# Fitting a nanobody to the helical face of a DUF2524 protein

A helical surface rich in glutamine and glutamate is an awkward thing to bind. Water already satisfies its polar groups, so a binder must replace the hydrogen bonds it displaces while reaching the nonpolar side chains scattered among them. The target here, a DUF2524 domain-containing protein from Anaerobacillus, presented such a surface to a 120-residue nanobody.

Target sequence: MATHEQVKEQLQQVGEILQLAEEQLNSAKQVQGGDDIKYDEAQLQLEQINNHIERLLMSATPEQRDQLFRARQQVNQMQNKMILGI

Starting nanobody: ELQLVESGGGLVQAGGSLTVSCAASGDTFFIFYMGWSRQAPGKERELVAEILIRGRTRYADTVKGRFTISRDNAKNTLYLQMNSLKPEDTAMYYCAAALGIGRLSGYKHWGQGTQVTVSG

Structure prediction before any mutation:
């Protein structure tokens, strides 16, 4: 079963990873370009946290499912932005 | 919450070897970059090694070739193997975790430290 603390921590980590990924996406748009290693690592973090959210969703309460579902949508949107470079 | 606990410090003779370990709690160890820092008395804290999620490593020039960082995601454990130890390596060694690659300031999760003392 997903605990309240696991879900709270997951949502907090999602927020931090999204901010860091957005920074890498924005850096890649600069004239000098971004850091390929940091960009690739951010994509990996998004993939791994998405998988963990899906595991938490399997045992989440109805209230937790709404929060986790919205977080997953944000992660997937960032993943798409980073693939397209936009 | 990610919590970090170091162990394995001790007294070792110059030229000797020592491995320090860091046990991480929580179920999200796999999303963190991990690192080891050290602080000798009267000196600023120094990042000596870091390991990325895919396993790439970086080392401070002062320890390059002598220290090896590794991680075991299945055991939620970080290691620092220290060979050819010098008295200058005497310090409190701290395990640290970050979500963003960068400078020491990006490391927001820290352990309590384990003392390594190298005698001549």
């Amino acid at each position: 079963m997903a605990t309240h603390e696991q879900v709270k921590e997951q949502l907090q980590q999602v927020g931090e990873i999204l901010q860091l990924a957005e920074e890498q996406l924005n850096s890649a748009k600069q004239v000098q370009g971004g850091d390929d290693i940091k960009y690739d690592e951010a994509q990996l973090q998004l993939e791994q946290i998405n998988n963990h959210i899906e595991r938490l969703l399997m045992s989440a309460t109805p209230e937790q499912r709404d929060q986790l579902f919205r977080a997953r949508q944000q992660v997937n949107q960032m993943q798409n932005k980073m693939i397209l470079g936009i | 919450e990610l919590q970090l606990v170091e162990s394995g410090g001790g007294l070792v003779q110059a030229g000797g070897s020592l491995t320090v370990s860091c046990a991480a709690s929580g179920d999200t160890f796999f999303i963190f970059y991990m690192g080891w820092s050290r602080q000798a008395p009267g000196k600023e804290r120094e990042l000596v090694a870091e390991i990325l999620i895919r396993g790439r490593t970086r080392y401070a020039d002062t320890v390059k070739g002598r220290f090896t960082i590794s991680r075991d995601n299945a055991k939620n454990t970080l290691y620092l193997q220290m060979n050819s130890l010098k008295p200058e390596d005497t310090a409190m060694y701290y395990c640290a975790a970050a979500l963003g690659i960068g400078r020491l300031s990006g490391y927001k999760h820290w352990g309590q430290g384990t003392q390594v003392t190298v005698s001549g």

All structures and outcomes below were computed, and none was confirmed by experiment. Numbering is sequential along each chain and follows no antibody scheme. Each design was made from, and compared with, the best one so far, called the reference.

## I53L

The predicted takeaway for I53L was that binding improved greatly. Like isoleucine, this CDR2 leucine lay against target Leu44 and Gln45 and made a backbone hydrogen bond to Glu41. The gains appeared in CDR1, where Asp27 settled against target His52 and Ile31 reached target Gln48 and Ile49. Moving the side-chain branch outward may have seated the whole binder better. This design became the reference.

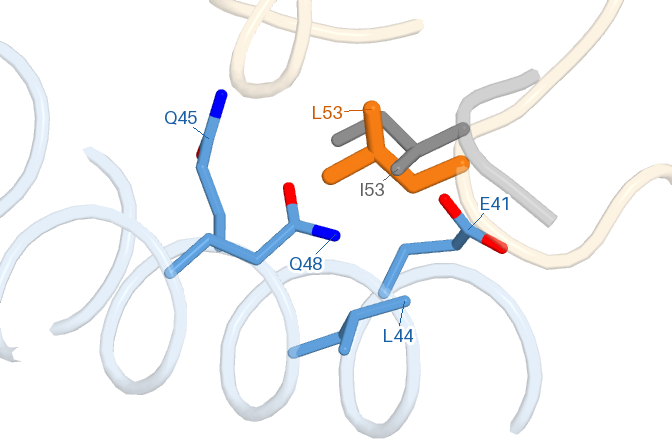
I53L beside target Glu41, Leu44, Gln45 and Gln48, with the old side chain gray, the new one orange and target residues blue. Each close-up shows one of several predicted models, with close polar atoms joined by dashes; the text follows the consensus of the predictions, so the two can differ.

## I101L

Computed against the reference, I101L came out flat for binding. Both isomers rested on target Lys38 and Glu41, so this CDR3 position seemed indifferent to branching. Ile101 stayed.

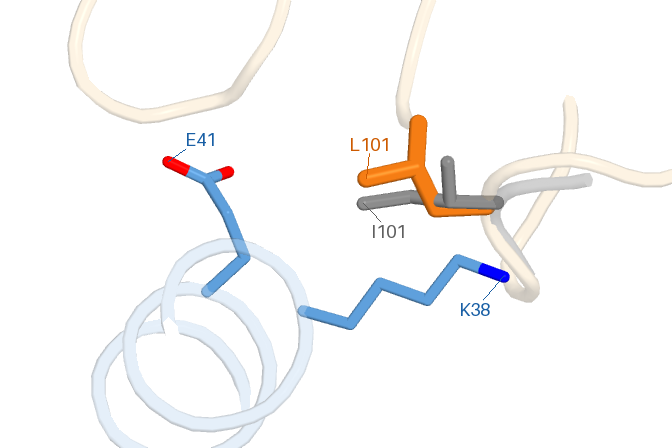
I101L with target Lys38 and Glu41.

## Y33M

Predicted binding after Y33M was weaker. Methionine kept this CDR1 position's contacts with target Glu41 and Gln45, while packing on Glu41 shifted from binder Arg54 to Leu53. A flexible chain probably covered these side chains less well than a rigid ring, and tyrosine was retained.

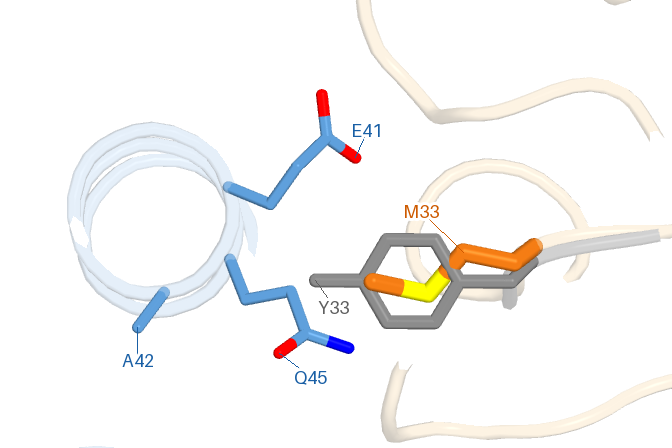
Y33M near target Glu41, Ala42 and Gln45.

## L53H/R56H/G102D

The L53H/R56H/G102D variant was expected to bind far less tightly than the reference. Previously, Leu53 had covered target Leu44 and Gln45, Arg56 had leaned on target Ile37, and Gly102 had lacked a steady partner. The variant could not be placed reliably on the target, leaving no single edit to blame, and it was dropped.

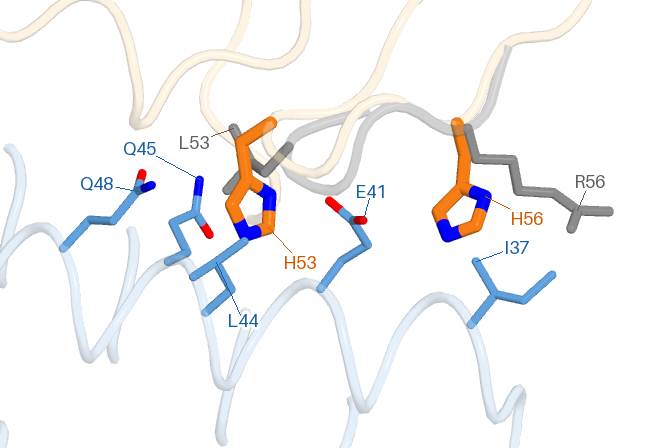
L53H and R56H laid onto the earlier pose, near target Ile37, Glu41, Leu44 and Gln45.

## F30G

After F30G, the modelled binder held the target more loosely than the reference did. The CDR1 ring had lain across target Gln48 and His52, whereas glycine only grazed Gln48. Binder Thr28 also lost its hydrogen bond and packing with target Gln13. Lost surface or a floppier loop could account for this, and Phe30 stayed.

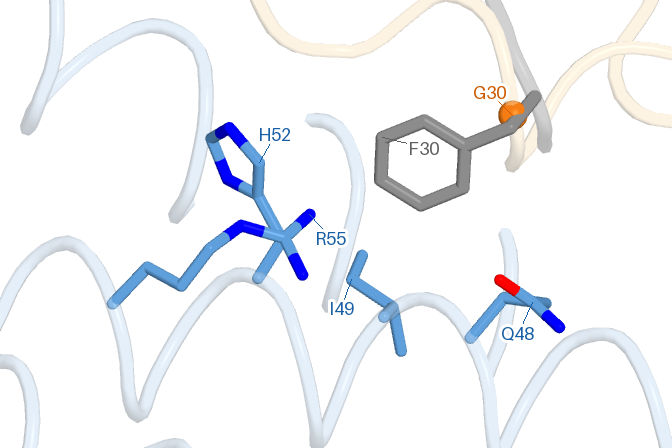
F30G facing target Gln48, Ile49, His52 and Arg55.

## I101Q

For I101Q, the prediction was that binding deteriorated. Glutamine still touched target Lys38 but lost Glu41, and a new salt bridge from binder Lys108 to target Glu16 did not compensate. An amide presumably suited the carbon stems of Lys38 and Glu41 less well than a hydrocarbon did. The edit was discarded.

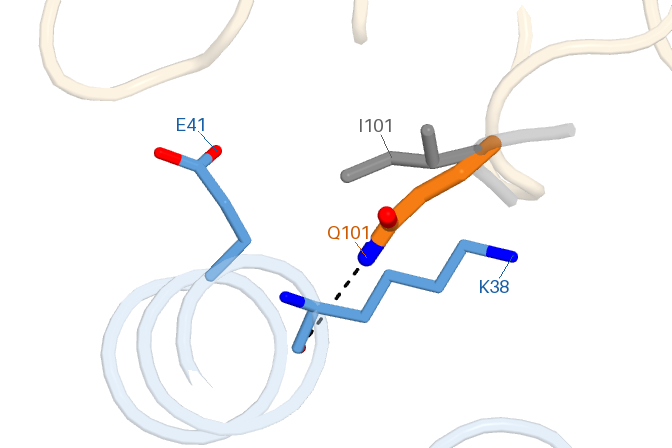
I101Q with target Lys38 and Glu41.

## Y33N

Set against the reference, Y33N was computed to be strongly negative for binding. No dependable pose emerged to show what replaced the ring's contacts with target Glu41 and Gln45. Together with Y33M, this suggested a need for the breadth of tyrosine, which was kept.

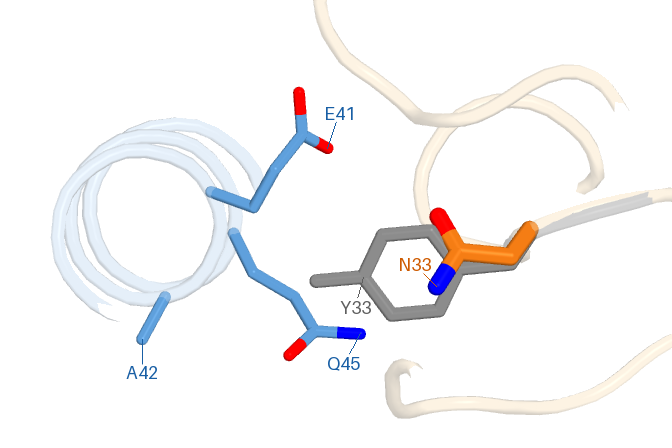
Y33N laid onto the earlier pose, beside target Glu41, Ala42 and Gln45.

## R103Y

Modelled binding after R103Y was about the same. The CDR3 arginine's salt bridge to target Glu23 disappeared, and tyrosine found no lasting contact. That bridge apparently contributed little, as is common when water competes for the charges. The reference was unchanged.

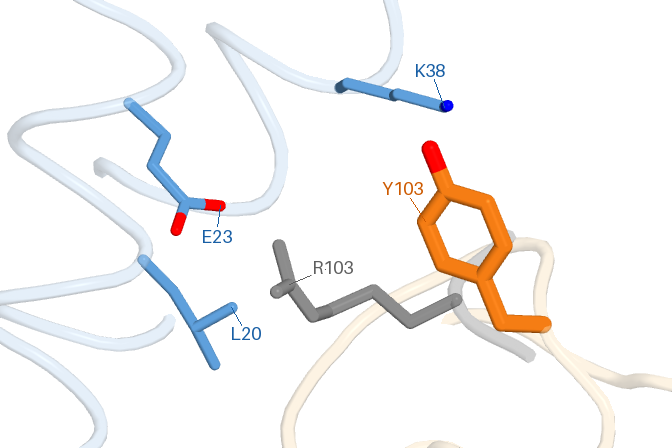
R103Y near target Leu20, Glu23 and Lys38.

## Y33R/R54H/R103N

The Y33R/R54H/R103N variant was predicted to bind much less tightly and was set aside. Neither Arg33 nor Asn103 engaged the target steadily. Binder Arg54 had spanned target Asp40, Glu41 and Leu44, with a salt bridge to the first and a backbone hydrogen bond to the second; histidine kept only Leu44. The earlier single edits made losing Tyr33 a likelier cause than losing Arg103, but R54H may also have mattered.

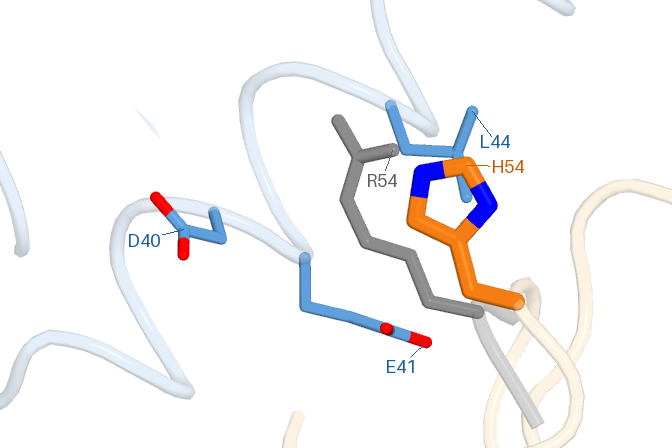
R54H with target Asp40, Glu41 and Leu44.

## I101E

After I101E, the binder's computed hold was far looser than the reference's. Glutamate formed a salt bridge with target Lys38 but gave up Glu41, and binder Ile31 lost target Gln13 and Ile49. Desolvating a carboxylate near another acid probably cost more than the bridge returned. Isoleucine again stayed.

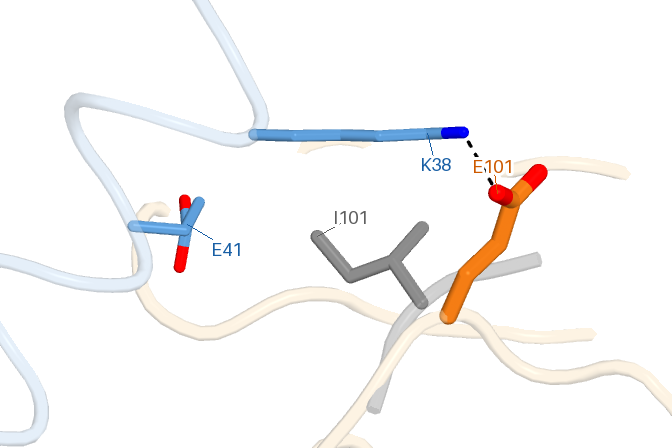
I101E with target Lys38 and Glu41.

## L99I

The takeaway for L99I was a steep drop in predicted binding. This CDR3 residue kept its backbone hydrogen bond to target Gln45 and its contact with Glu16, but traded Ile17 for Gln13 and Leu20. Binder Arg54 and Ile101 also stopped packing against target Glu41. Leucine, which was retained, seemed better shaped to reach Ile17.

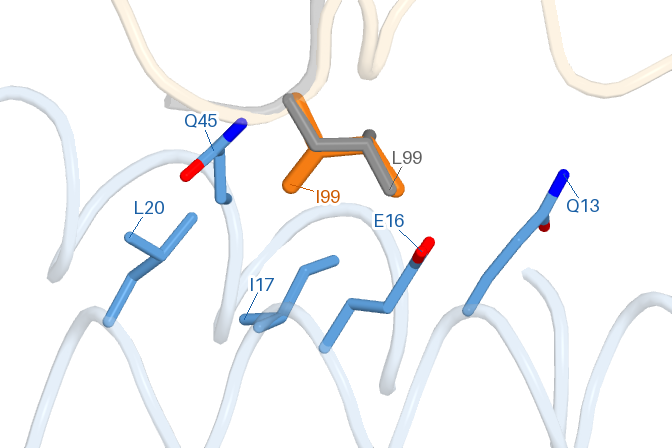
L99I among target Gln13, Glu16, Ile17, Leu20 and Gln45.

## I31Y

Computed against the reference, I31Y was positive for binding. Tyrosine preserved isoleucine's contacts with target Gln13, Gln48 and Ile49 and its backbone hydrogen bond to Gln45. It also reached target Ile17 and His52 and hydrogen-bonded to Gln10 and Gln13. A ring with a polar tip suited this mixed patch, apparently outweighing the hydrogen bonds lost from binder Asp27 to target Gln6 and from binder Thr28 to target Gln13. Asp27 also no longer sat near the like charge of target Glu9. This became the reference.

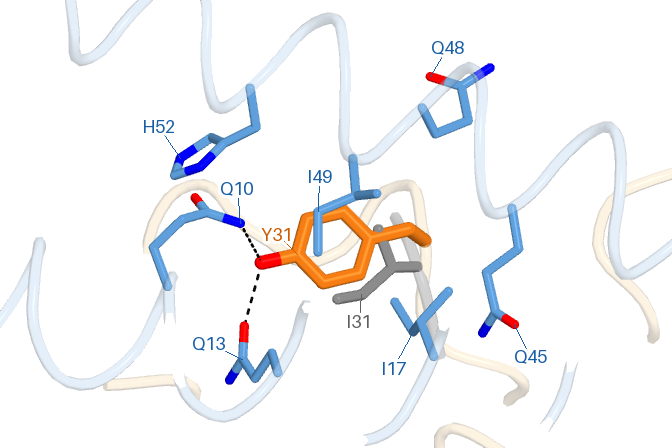
I31Y among target Gln10, Gln13, Ile17, Gln48, Ile49 and His52.

## F30S

Predicted binding after F30S was essentially unchanged. With Tyr31 in place, Phe30 only brushed target Gln48 and Arg55, and serine offered a hydrogen bond to Gln48 instead. The contrast with F30G could reflect either the side chain or its altered surroundings. The edit was not carried forward.

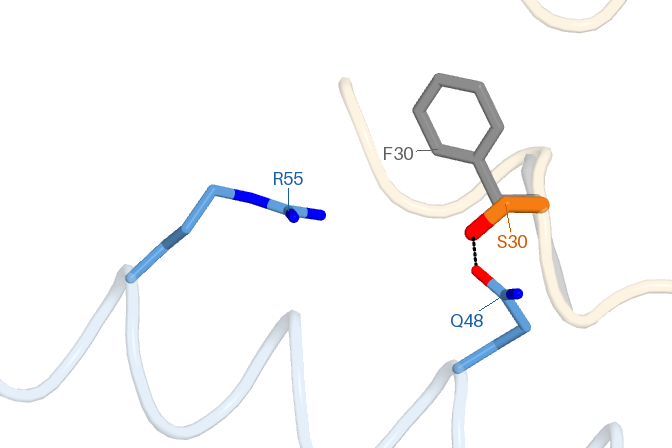
F30S with target Gln48 and Arg55.

## L53R

The L53R variant was expected to bind far less tightly than the reference. It had no trustworthy placement, so contacts could not explain the loss. A long, charged side chain plausibly fitted poorly where leucine had met target Leu44 and Gln45, even with Glu41 nearby. Leu53 remained.

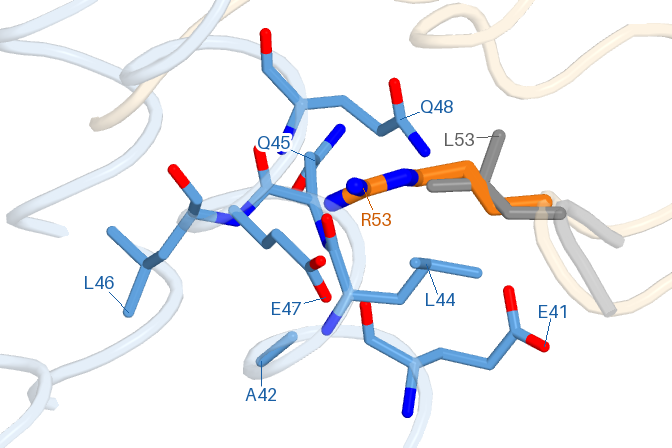
L53R laid onto the earlier pose, near target Glu41, Leu44, Gln45 and Gln48.

## L52S/R56Y/G106Y

After L52S/R56Y/G106Y, the modelled binder held on more tightly than the reference. Ser52 kept leucine's contact with target Glu41 and added a hydrogen bond, a natural role for a hydroxyl beside a carboxylate. Tyr56 replaced arginine against target Ile37, and Tyr106 reached target Leu20, where glycine had made no steady contact. Meanwhile, binder Ile101 left target Lys38 and Glu41, and binder Phe32 left target Gln13. The edits' contributions could not be separated, and all three entered the reference.

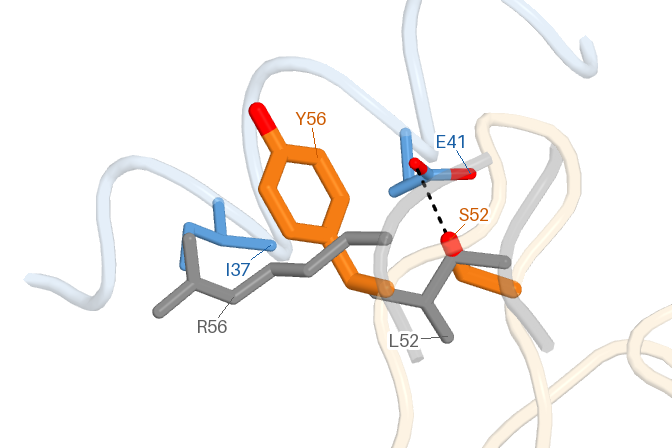
L52S and R56Y with target Ile37 and Glu41.

## Y31R

With Y31R, predicted binding deteriorated sharply. No reliable complex was obtained. Arginine can donate hydrogen bonds, but it probably could not reproduce the ring's fit against target Ile17, Ile49 and His52. Tyr31 was kept.

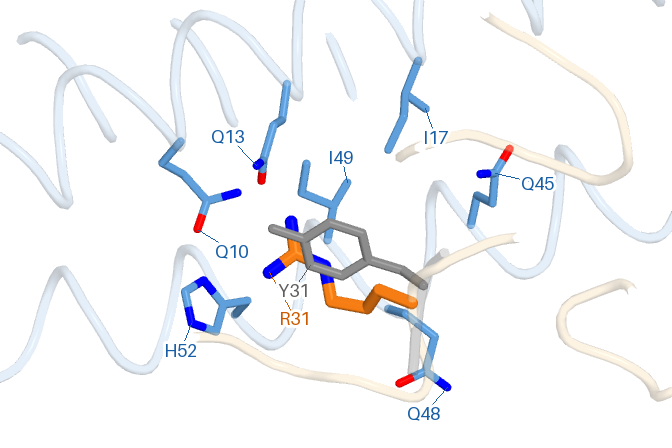
Y31R laid onto the earlier pose, among target Gln10, Gln13, Ile17, Ile49 and His52.

## S52L/L53F/K108R

Relative to the reference, the computed outcome of S52L/L53F/K108R was strongly negative. Leu52 forfeited serine's hydrogen bond to target Glu41, Phe53 kept leucine's contacts and added packing on Glu41, and Arg108 preserved the salt bridge to target Glu16. Some contacts appeared elsewhere, but binder Arg54 lost its packing on target Glu41 and Leu44. Crowding in CDR2 was one possible reading, though no edit was isolated. None was kept.

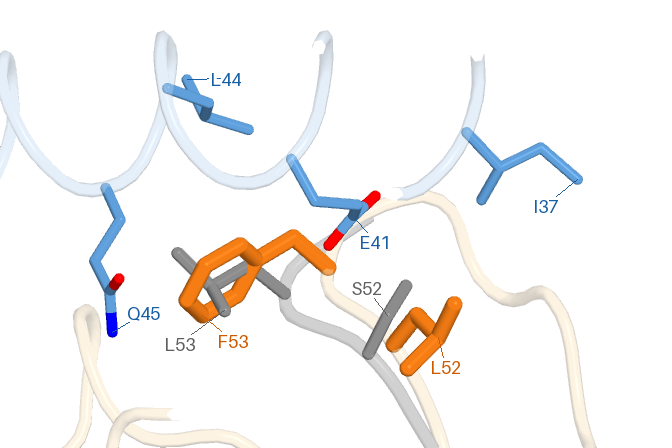
S52L and L53F beside target Ile37, Glu41, Leu44 and Gln45.

## T28V/S52N/Y106D

Binding after T28V/S52N/Y106D was predicted to be far weaker. Thr28 had rested on target His52, whereas valine only skimmed it and Gln13. Asn52 still hydrogen-bonded to target Glu41, but neighbouring Leu53 lost its backbone bond there. Asp106, a poor chemical match for target Leu20, lost that contact. Any of these changes could have contributed, and the reference stood.

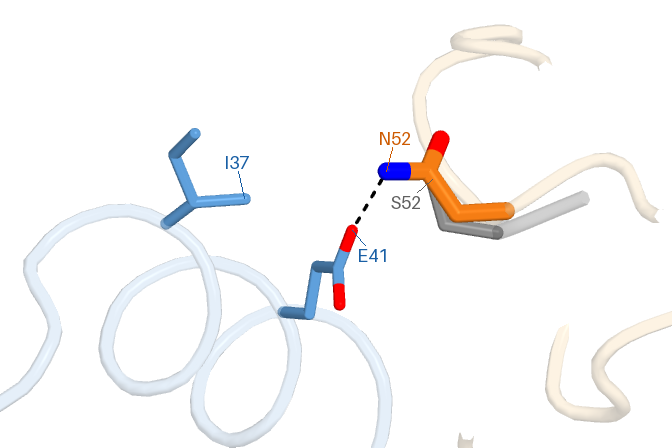
S52N with target Ile37 and Glu41.

## The final design

The best design combined I31Y/L52S/I53L/R56Y/G106Y. Its interface was modelled with confidence, and its predicted binding was far better than that of the starting nanobody.

Final sequence: ELQLVESGGGLVQAGGSLTVSCAASGDTFFYFYMGWSRQAPGKERELVAEISLRGYTRYADTVKGRFTISRDNAKNTLYLQMNSLKPEDTAMYYCAAALGIGRLSYYKHWGQGTQVTVSG

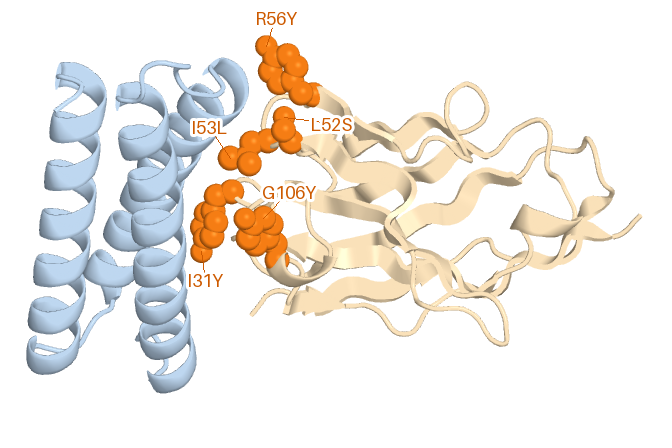
The final complex, with the target pale blue, the binder pale orange and side chains that differ from the start as orange spheres.

## What this target wants

The predictions favored closely fitted, uncharged side chains at the centre of this polar site. They preferred tyrosine at binder position 31, spanning target Ile17 and Ile49 while bonding to Gln10 and Gln13, and another at 33, over target Glu41 and Gln45. Leucine beat isoleucine both at 53, against target Leu44, and at 99, against target Ile17. Backbone hydrogen bonds to target Glu41 and Gln45 accompanied this packing.

Around that core, binder Ser52, Tyr56 and Tyr106 were favored as a set. Position 101 preferred an aliphatic residue when tested, while 103 tolerated tyrosine and 30 tolerated serine beside Tyr31.

The predictions argued against arginine at binder positions 31 and 53, glycine at 30, glutamine or glutamate at 101, and giving up the ring at 33. Although charged residues lined the target's surface, they did not favor trading snug packing for a new salt bridge.